The target is a MarR family transcriptional regulator from Actinomycetes. The site is mostly helical: a glycine-rich stretch from Gly11 to Pro24, a patch around Lys65 and Phe67, and a helix bearing Arg90 and Glu97. All structures and binding effects here are computed, with no experimental measurements behind them.

Target sequence: MLAQLGAHAAGRFGERVGALGLAPPDVGLLRMIAMEPGRSQRSLAADLGVVPSRVVALIDNLEQKGFVERRRSVEDRRHHELYVSEGGRRALEGVREVAAAHEDELFAALDEEDRVRLTALLGRIAEQQGLTPGVHPGYRNLPKRAGGRPN

The binder is a nanobody, numbered sequentially along its chain rather than by an antibody scheme.

Starting sequence: QVQLQESGGGSVQAGGSLKLSCAASGRDFSKMAIGWFRQAPGQDREFVATISPNGETIYADSVKGRFTISRDNAKNTGYLQMNSLKPEDTAVYYCAAFKYQYGDSGELSDYWGQGTQVTVSS

A model of the two together, with the target as the first chain:
Amino acid sequence: MLAQLGAHAAGRFGERVGALGLAPPDVGLLRMIAMEPGRSQRSLAADLGVVPSRVVALIDNLEQKGFVERRRSVEDRRHHELYVSEGGRRALEGVREVAAAHEDELFAALDEEDRVRLTALLGRIAEQQGLTPGVHPGYRNLPKRAGGRPN
Amino acid sequence: QVQLQESGGGSVQAGGSLKLSCAASGRDFSKMAIGWFRQAPGQDREFVATISPNGETIYADSVKGRFTISRDNAKNTGYLQMNSLKPEDTAVYYCAAFKYQYGDSGELSDYWGQGTQVTVSS
């Protein structure tokens, strides 16, 4: 039951954000840039725990779609500062709508009391299993908080 | 794999209408989301509308109520009906197709057309 439901939910979310031209990891990347405008590709690779060439490829794709802007640093021209474009902000608004619709569809059989109770029960299981709370399944390599220094 | 060709662009006066078509060649059209994006000179490309394989639609706020996205899986074609056009809708419009593959990481394949010009005169 749980494995089947989890796979179904993840697939449905991926399809919904995919309609915006985003895979789930892209959504995380856009949010990270939106939270810290002007950050570097190197800093993103560090936070995600991935090799820099992987982040460069992801940013290239997002820039091609008009979701991210690269601006050359005034202080170090070899360095690019990343910003979410107007198109990227609109894409993130679309993601919010997708997430809301996804939850409403997934939990349509439950009233508000049951949804709150289910969330609490799932949170207890996730904590026991050592999962990162609130992290969507598509953010597999997000760095751990506090003292975590990515390689 | 999948190739996309837009058509239906052109020039109209403000308040007019156009219908864009996106013809796809290749397999799996019914399993793909279809999207429309646009890029005006000197601007970033922006999301306009998308329709999922299941027919669910999402629109940019700037086009809600004026544009309607649709698809015909039998003809492997997506459509964008654009009504009440404004000069700020002037752009090259790109059709995109997206196929999300289930898996641990999830992968998105994206395919793009070459674009069709839409010009709206005041």
């Amino acid at each position: 039951m749980l494995a089947q439901l989890g796979a179904h939910a993840a697939g449905r979310f991926g399809e919904r954000v995919g309609a915006l031209g985003l895979a789930p990891p892209d959504v995380g990347l856009l949010r990270m840039i939106a939270m810290e405008p002007g950050r570097s590709q190197r800093s993103l690779a560090a936070d995600l725990g991935v090799v820099p060439s992987r982040v460069v490829a992801l940013i290239d794709n997002l820039e091609q779609k008009g979701f991210v802007e690269r601006r050359r640093s005034v202080e170090d021209r070899r360095h690019h500062e990343l910003y979410v474009s107007e198109g990227g902000r609109r894409a993130l608004e679309g993601v919010r709508e997708v997430a809301a619709a996804h939850e409403d569809e997934l939990f349509a059989a439950l009233d508000e009391e049951d949804r709150v109770r289910l969330t609490a029960l799932l949170g207890r299981i996730a904590e026991q299993q050592g999962l990162t709370p609130g992290v969507h399944p598509g953010y597999r390599n997000l760095p751990k908080r506090a003292g975590g220094r990515p390689n | 794999q999948v190739q996309l060709q837009e058509s239906g662009g052109g020039s109209v006066q403000a308040g007019g209408s156009l219908k864009l078509s996106c013809a796809a060649s290749g397999r799996d059209f019914s399993k793909m989301a279809i999207g429309w994006f646009r890029q005006a000179p000197g601007q970033d490309r922006e999301f306009v509308a998308t329709i999922s394989p299941n027919g669910e639609t999402i629109y940019a706020d700037s086009v809600k109520g004026r544009f309607t996205i649709s698809r015909d899986n039998a003809k492997n074609t997506g459509y964008l009906q654009m009504n009440s056009l404004k000069p700020e809708d002037t752009a090259v419009y790109y059709c995109a197709a997206f196929k999300y593959q289930y898996g641990d990481s999830g992968e998105l394949s994206d395919y793009w057309g070459q674009g069709t010009q839409v010009t709206v005169s005041s």

Each candidate is built on, and compared with, the best design so far, called the parent sequence. Replaced residues always belong to the binder.

The first candidate is I58L+Y102P. Ile58 in CDR2 rests on target Leu20, and Tyr102 in CDR3 on Gly11. Predicted binding is stronger than that of the parent sequence, so both replacements are carried forward. Leu58 keeps Leu20 and also reaches Glu97, while Pro102 only grazes Gly11. Leucine's branching may fit better, or proline may stiffen the loop; the two effects can't be separated.

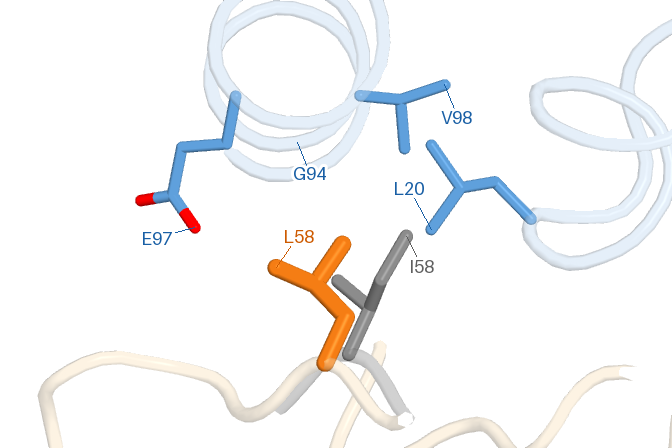
I58L near target Leu20, Gly94, Glu97 and Val98, with the old side chain gray, the new one orange and the target's residues blue. Dashes in these pictures mark polar contacts in a single prediction; the discussion ignores those that don't recur across predictions.

Next is T50Y+L108T+D110Y. Thr50 in CDR2 hydrogen-bonds to the backbone of target Ala19. In CDR3, Leu108 covers target Gly18, Gly21 and Leu22, and Asp110 forms a salt bridge with Lys65. Against the parent sequence, this candidate likely loses on binding, and heavily. No reliable pose emerges. Crowding at 50, less hydrophobic cover at 108 and the missing charge at 110 could all contribute.

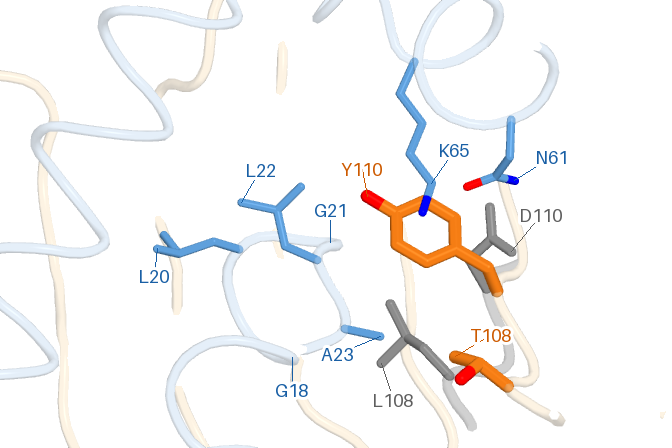
L108T and D110Y, overlaid on the parent's pose, near target Gly18, Gly21, Leu22 and Lys65.

T50I+L58F+F98L alters Thr50 on target Ala19, Leu58 on Leu20 and Glu97, and CDR3's Phe98, which lies across Gly18, Ala19 and Gly21. Binding probably deteriorates sharply, and the binder's placement becomes uncertain. All three new residues are hydrophobic, which suggests that greasiness alone is not enough here.

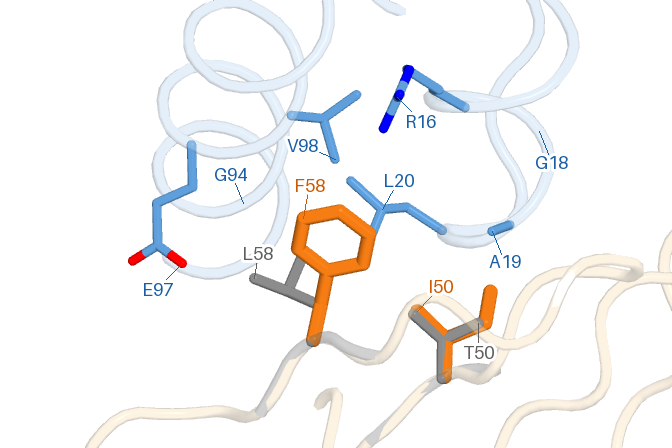
L58F and T50I, overlaid on the parent's pose, near target Ala19, Leu20 and Glu97.

Y100R+L108P+D110A stays within CDR3, where Tyr100 meets target Gly14, Glu15 and Pro24, Leu108 covers Gly18, Gly21 and Leu22, and Asp110 pairs with Lys65. It greatly weakens predicted binding, leaving no dependable pose. Losing a ring and a salt bridge while constraining the backbone offers several possible causes.

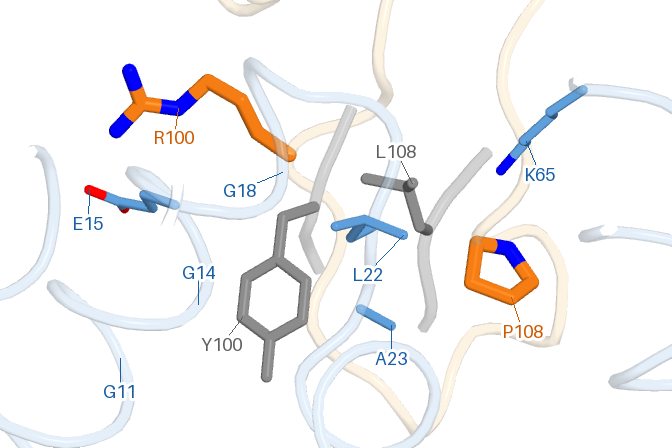
Y100R and L108P, overlaid on the parent's pose, near target Gly14, Glu15, Gly18 and Leu22.

F98K changes only the ring lying over target Gly18, Ala19 and Gly21. Modelled binding is far weaker than that of the parent sequence, with no settled placement. Glycine and alanine leave a shallow surface that suits a flat ring, and a flexible, charged lysine is probably a poor substitute.

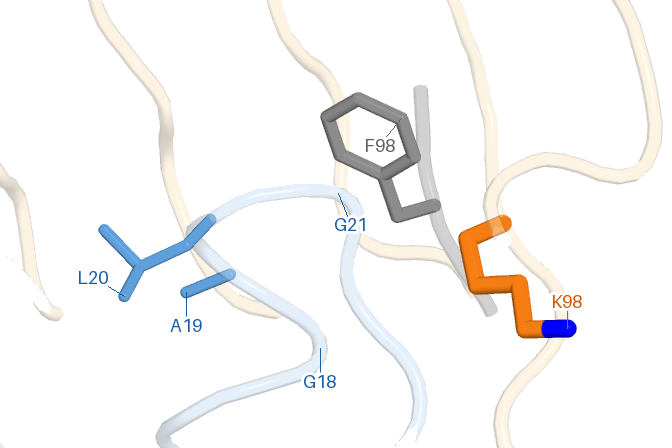
F98K near target Gly18, Ala19, Leu20 and Gly21.

A33G removes a CDR1 methyl group that presses on target Ala19. Against the parent sequence it likely wins on binding by a wide margin, and it is carried forward. Gly33 hardly meets Ala19, but binder Phe47 gains contact with target Phe67 and Gly87, and Thr50 with Leu20. Binder Asp44 is no longer beside the like-charged Glu69, although binder Glu46 loses its salt bridge to Arg90. My reading is that removing the methyl lets the whole nanobody settle into a better position.

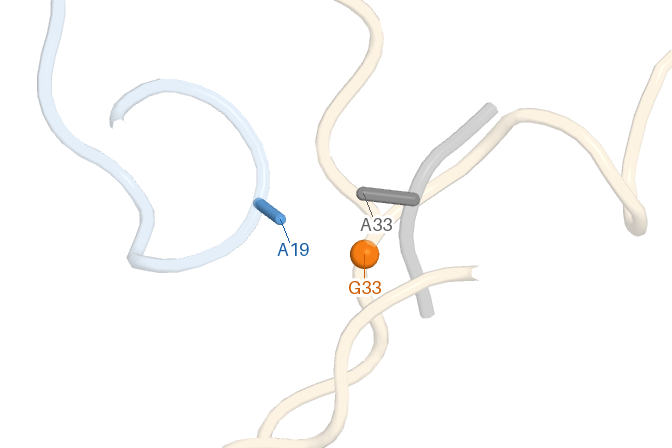
A33G beside target Ala19.

G33Y+T50A+D110A replaces Gly33, just brushing target Ala19, Thr50, now against Leu20, and Asp110, which hydrogen-bonds to Asn61 as well as pairing with Lys65. Binding probably deteriorates a great deal, and no trustworthy pose is found. A tyrosine would plausibly crowd a spot where even alanine seems too large, but the two truncations may also matter.

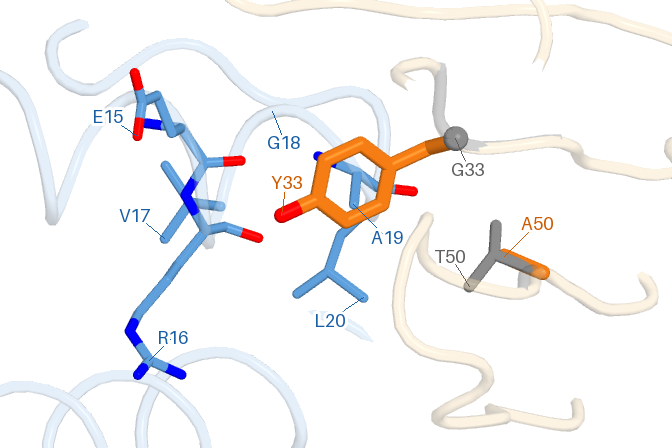
G33Y and T50A, overlaid on the parent's pose, near target Glu15, Arg16, Ala19 and Leu20.

Y100F+L108F removes the hydroxyl from the ring on target Gly14, Glu15 and Pro24, and enlarges the residue on Gly18, Gly21 and Leu22. It is predicted to weaken binding substantially. Both phenylalanines keep those contacts, and Phe108 adds Ala23. Elsewhere, however, binder Phe98 loses target Lys65, Asp110 loses its hydrogen bond to Asn61, and Trp112 loses Gln64. Extra bulk at 108 may push that side of the interface apart, though the missing hydroxyl cannot be ruled out.

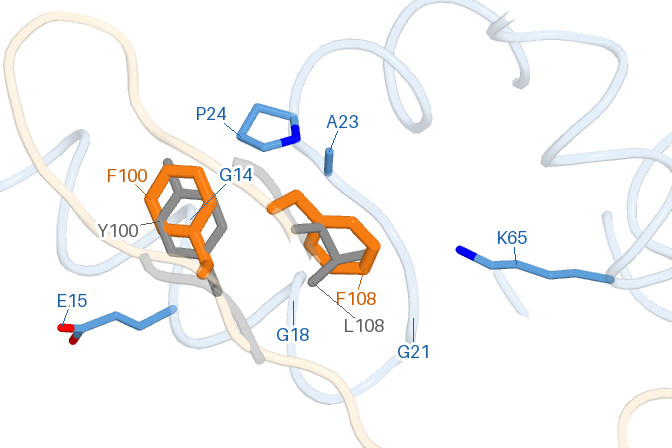
L108F and Y100F near target Gly14, Glu15, Gly18, Gly21, Ala23 and Pro24.

In T50R+F98L, the outgoing threonine touches target Leu20, and the outgoing phenylalanine now sits against Gly21 and Lys65. Computed binding is much weaker than that of the parent sequence, and the pose is unresolved. Arginine is long and charged for a place beside a leucine, but losing the ring could be enough on its own.

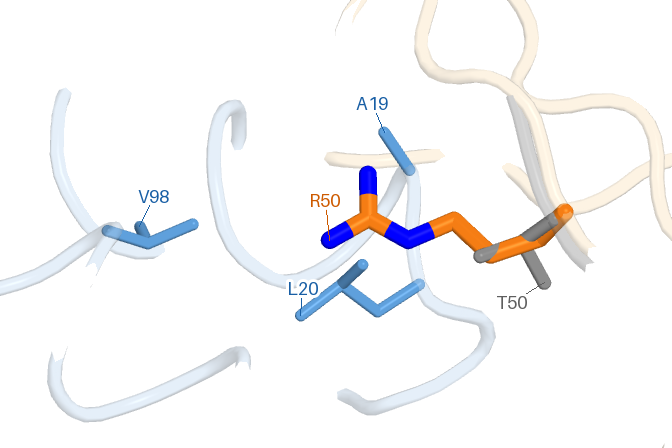
T50R, overlaid on the parent's pose, near target Ala19, Leu20 and Val98.

S105D puts a charge on a CDR3 position with no consistent target contact. Against the parent sequence it likely ties on binding, and it is not kept. Asp105 finds no steady partner either, which presumably explains the tolerance.

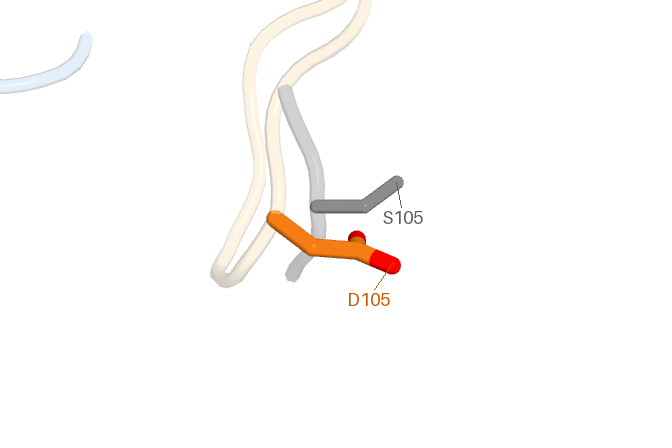
S105D, with no target residue near enough to be drawn.

T50R+Y100Q+L108V changes Thr50 on target Leu20, Tyr100 on Gly14, Glu15 and Pro24, and Leu108 on Gly18, Gly21 and Leu22. Binding probably falls steeply, with no convincing pose. Glutamine lacks the ring's broad face and valine lacks leucine's reach, so the glycine-rich patch may be poorly covered. Arg50 is again a suspect too.

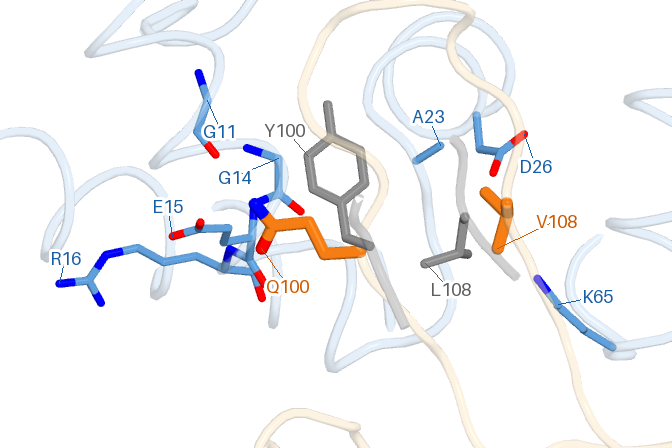
L108V and Y100Q, overlaid on the parent's pose, near target Gly14, Glu15 and Ala23.

L58D+Y59Q+F98Q involves Leu58, now touching target Leu20 and Arg90, its CDR2 neighbour Tyr59, which has a backbone hydrogen bond with Arg90, and Phe98 on Gly21 and Lys65. The combination markedly weakens predicted binding, and the binder cannot be placed reliably. Making two hydrophobic contact residues polar is a plausible cause.

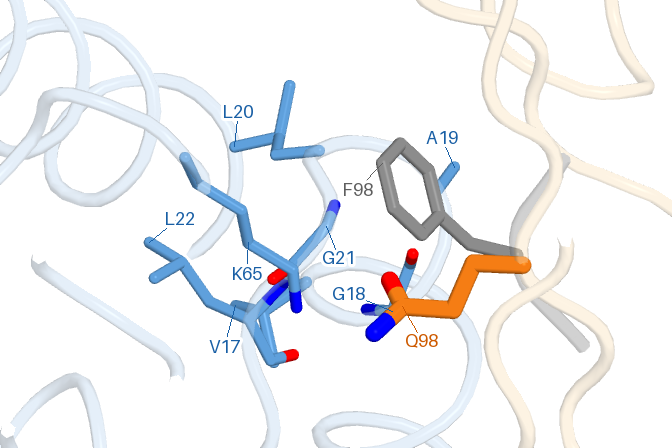
F98Q, overlaid on the parent's pose, near target Ala19, Leu20, Gly21 and Lys65.

Y59N+F98L+D110N acts on Tyr59 at target Arg90, Phe98 at Gly21 and Lys65, and Asp110 at Asn61 and Lys65. Expected binding is far below that of the parent sequence, again without a clear pose. Asparagine can hydrogen-bond but cannot form a salt bridge, so both the charge and the ring beside Lys65 are gone, and either might matter.

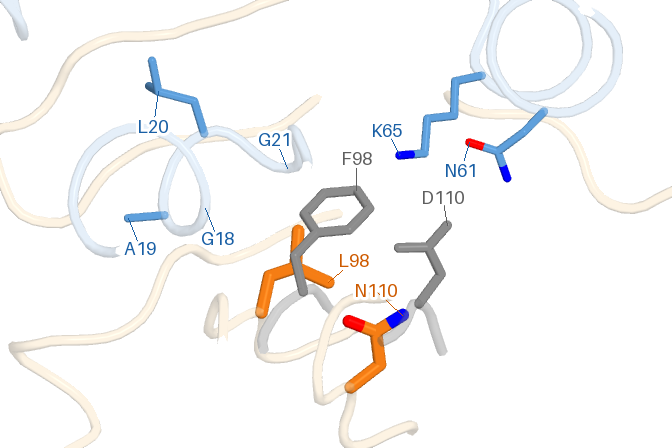
F98L and D110N near target Gly21, Asn61 and Lys65.

F98L alone swaps the ring on target Gly21 and Lys65 for a smaller, branched hydrophobe. Against the parent sequence it likely loses badly on binding, and yields no credible pose. Since lysine also does poorly here, the position seems to need phenylalanine's size and flat shape. This replacement could by itself account for the earlier combinations containing it, so those say little about their other members.

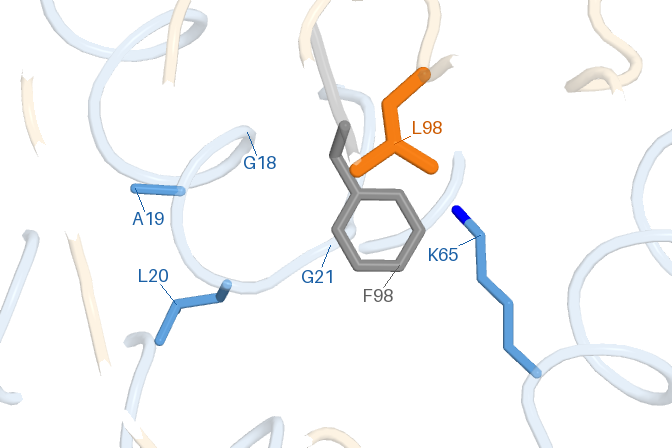
F98L near target Gly18, Ala19, Leu20, Gly21 and Lys65.

S52A removes a hydroxyl from a CDR2 residue that only skims target Ala19. Binding probably persists about unchanged, and the parent sequence stays. Ala52 makes the same faint contact, suggesting that the hydroxyl contributes little.

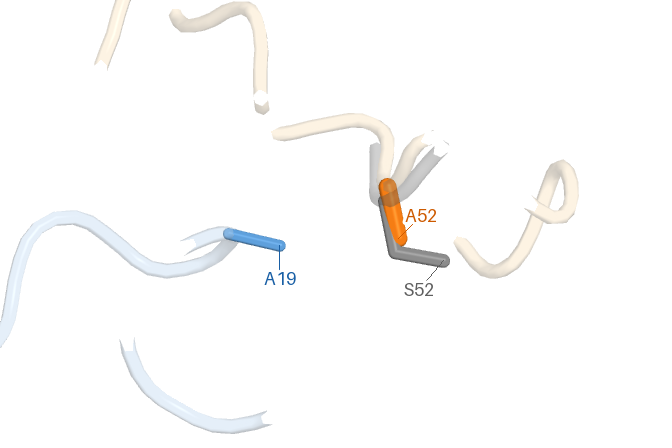
S52A beside target Ala19.

E56F+Y59E+D104E replaces CDR2's Glu56, by now only lightly touching target Arg16, Tyr59, with its backbone hydrogen bond to Arg90, and CDR3's Asp104, which has no steady contact. It improves predicted binding and is kept. Phe56 settles against target Leu20, Gly94, Glu97 and Val98, Glu59 retains the backbone bond, and Glu104 grazes Asn141. Meanwhile, binder Leu58 leaves Leu20, and Asp61 loses a salt bridge to Arg90. Burying a ring in this largely hydrophobic patch is a plausible explanation, though no candidate isolates it.

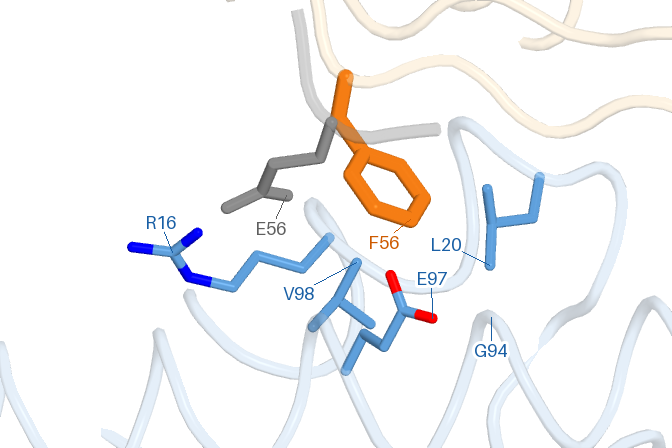
E56F near target Arg16, Leu20, Gly94, Glu97 and Val98.

The best design overall is therefore A33G+E56F+I58L+Y59E+Y102P+D104E. It is predicted to bind far better than the starting nanobody, with a confidently modelled interface.

Final sequence: QVQLQESGGGSVQAGGSLKLSCAASGRDFSKMGIGWFRQAPGQDREFVATISPNGFTLEADSVKGRFTISRDNAKNTGYLQMNSLKPEDTAVYYCAAFKYQPGESGELSDYWGQGTQVTVSS

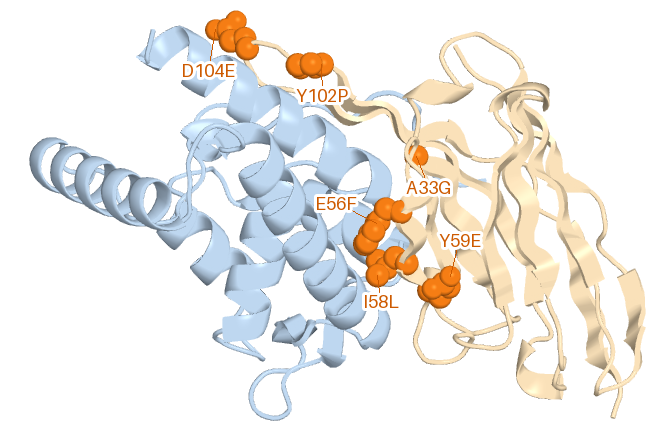
The final complex, with the target pale blue, the binder pale orange and the side chains that differ from the start shown as orange spheres.

For this target, the predictions favor close, flat packing over the glycine-rich stretch. The clearest single-replacement evidence is for phenylalanine at binder position 98 and glycine at 33, opposite target Ala19. Evidence from combinations supports keeping Tyr100 on target Gly14, Glu15 and Pro24, the medium-sized Leu108 on Gly18 and Gly21, the small Thr50, and the acidic Asp110 facing Asn61 and Lys65.

On the other side of the site, they favor a design with Phe56 against target Leu20 and Val98, Leu58 against Arg90 and Gly94, and framework Phe47 against Phe67. Position 59 bonds through the backbone and accommodates tyrosine or glutamate, while 52 and 105 tolerate the small changes tried. The things to avoid are losing the ring at 98, adding bulk at 33 and, less certainly, resizing 50 or 108, altering Tyr100 or removing the charge at 110.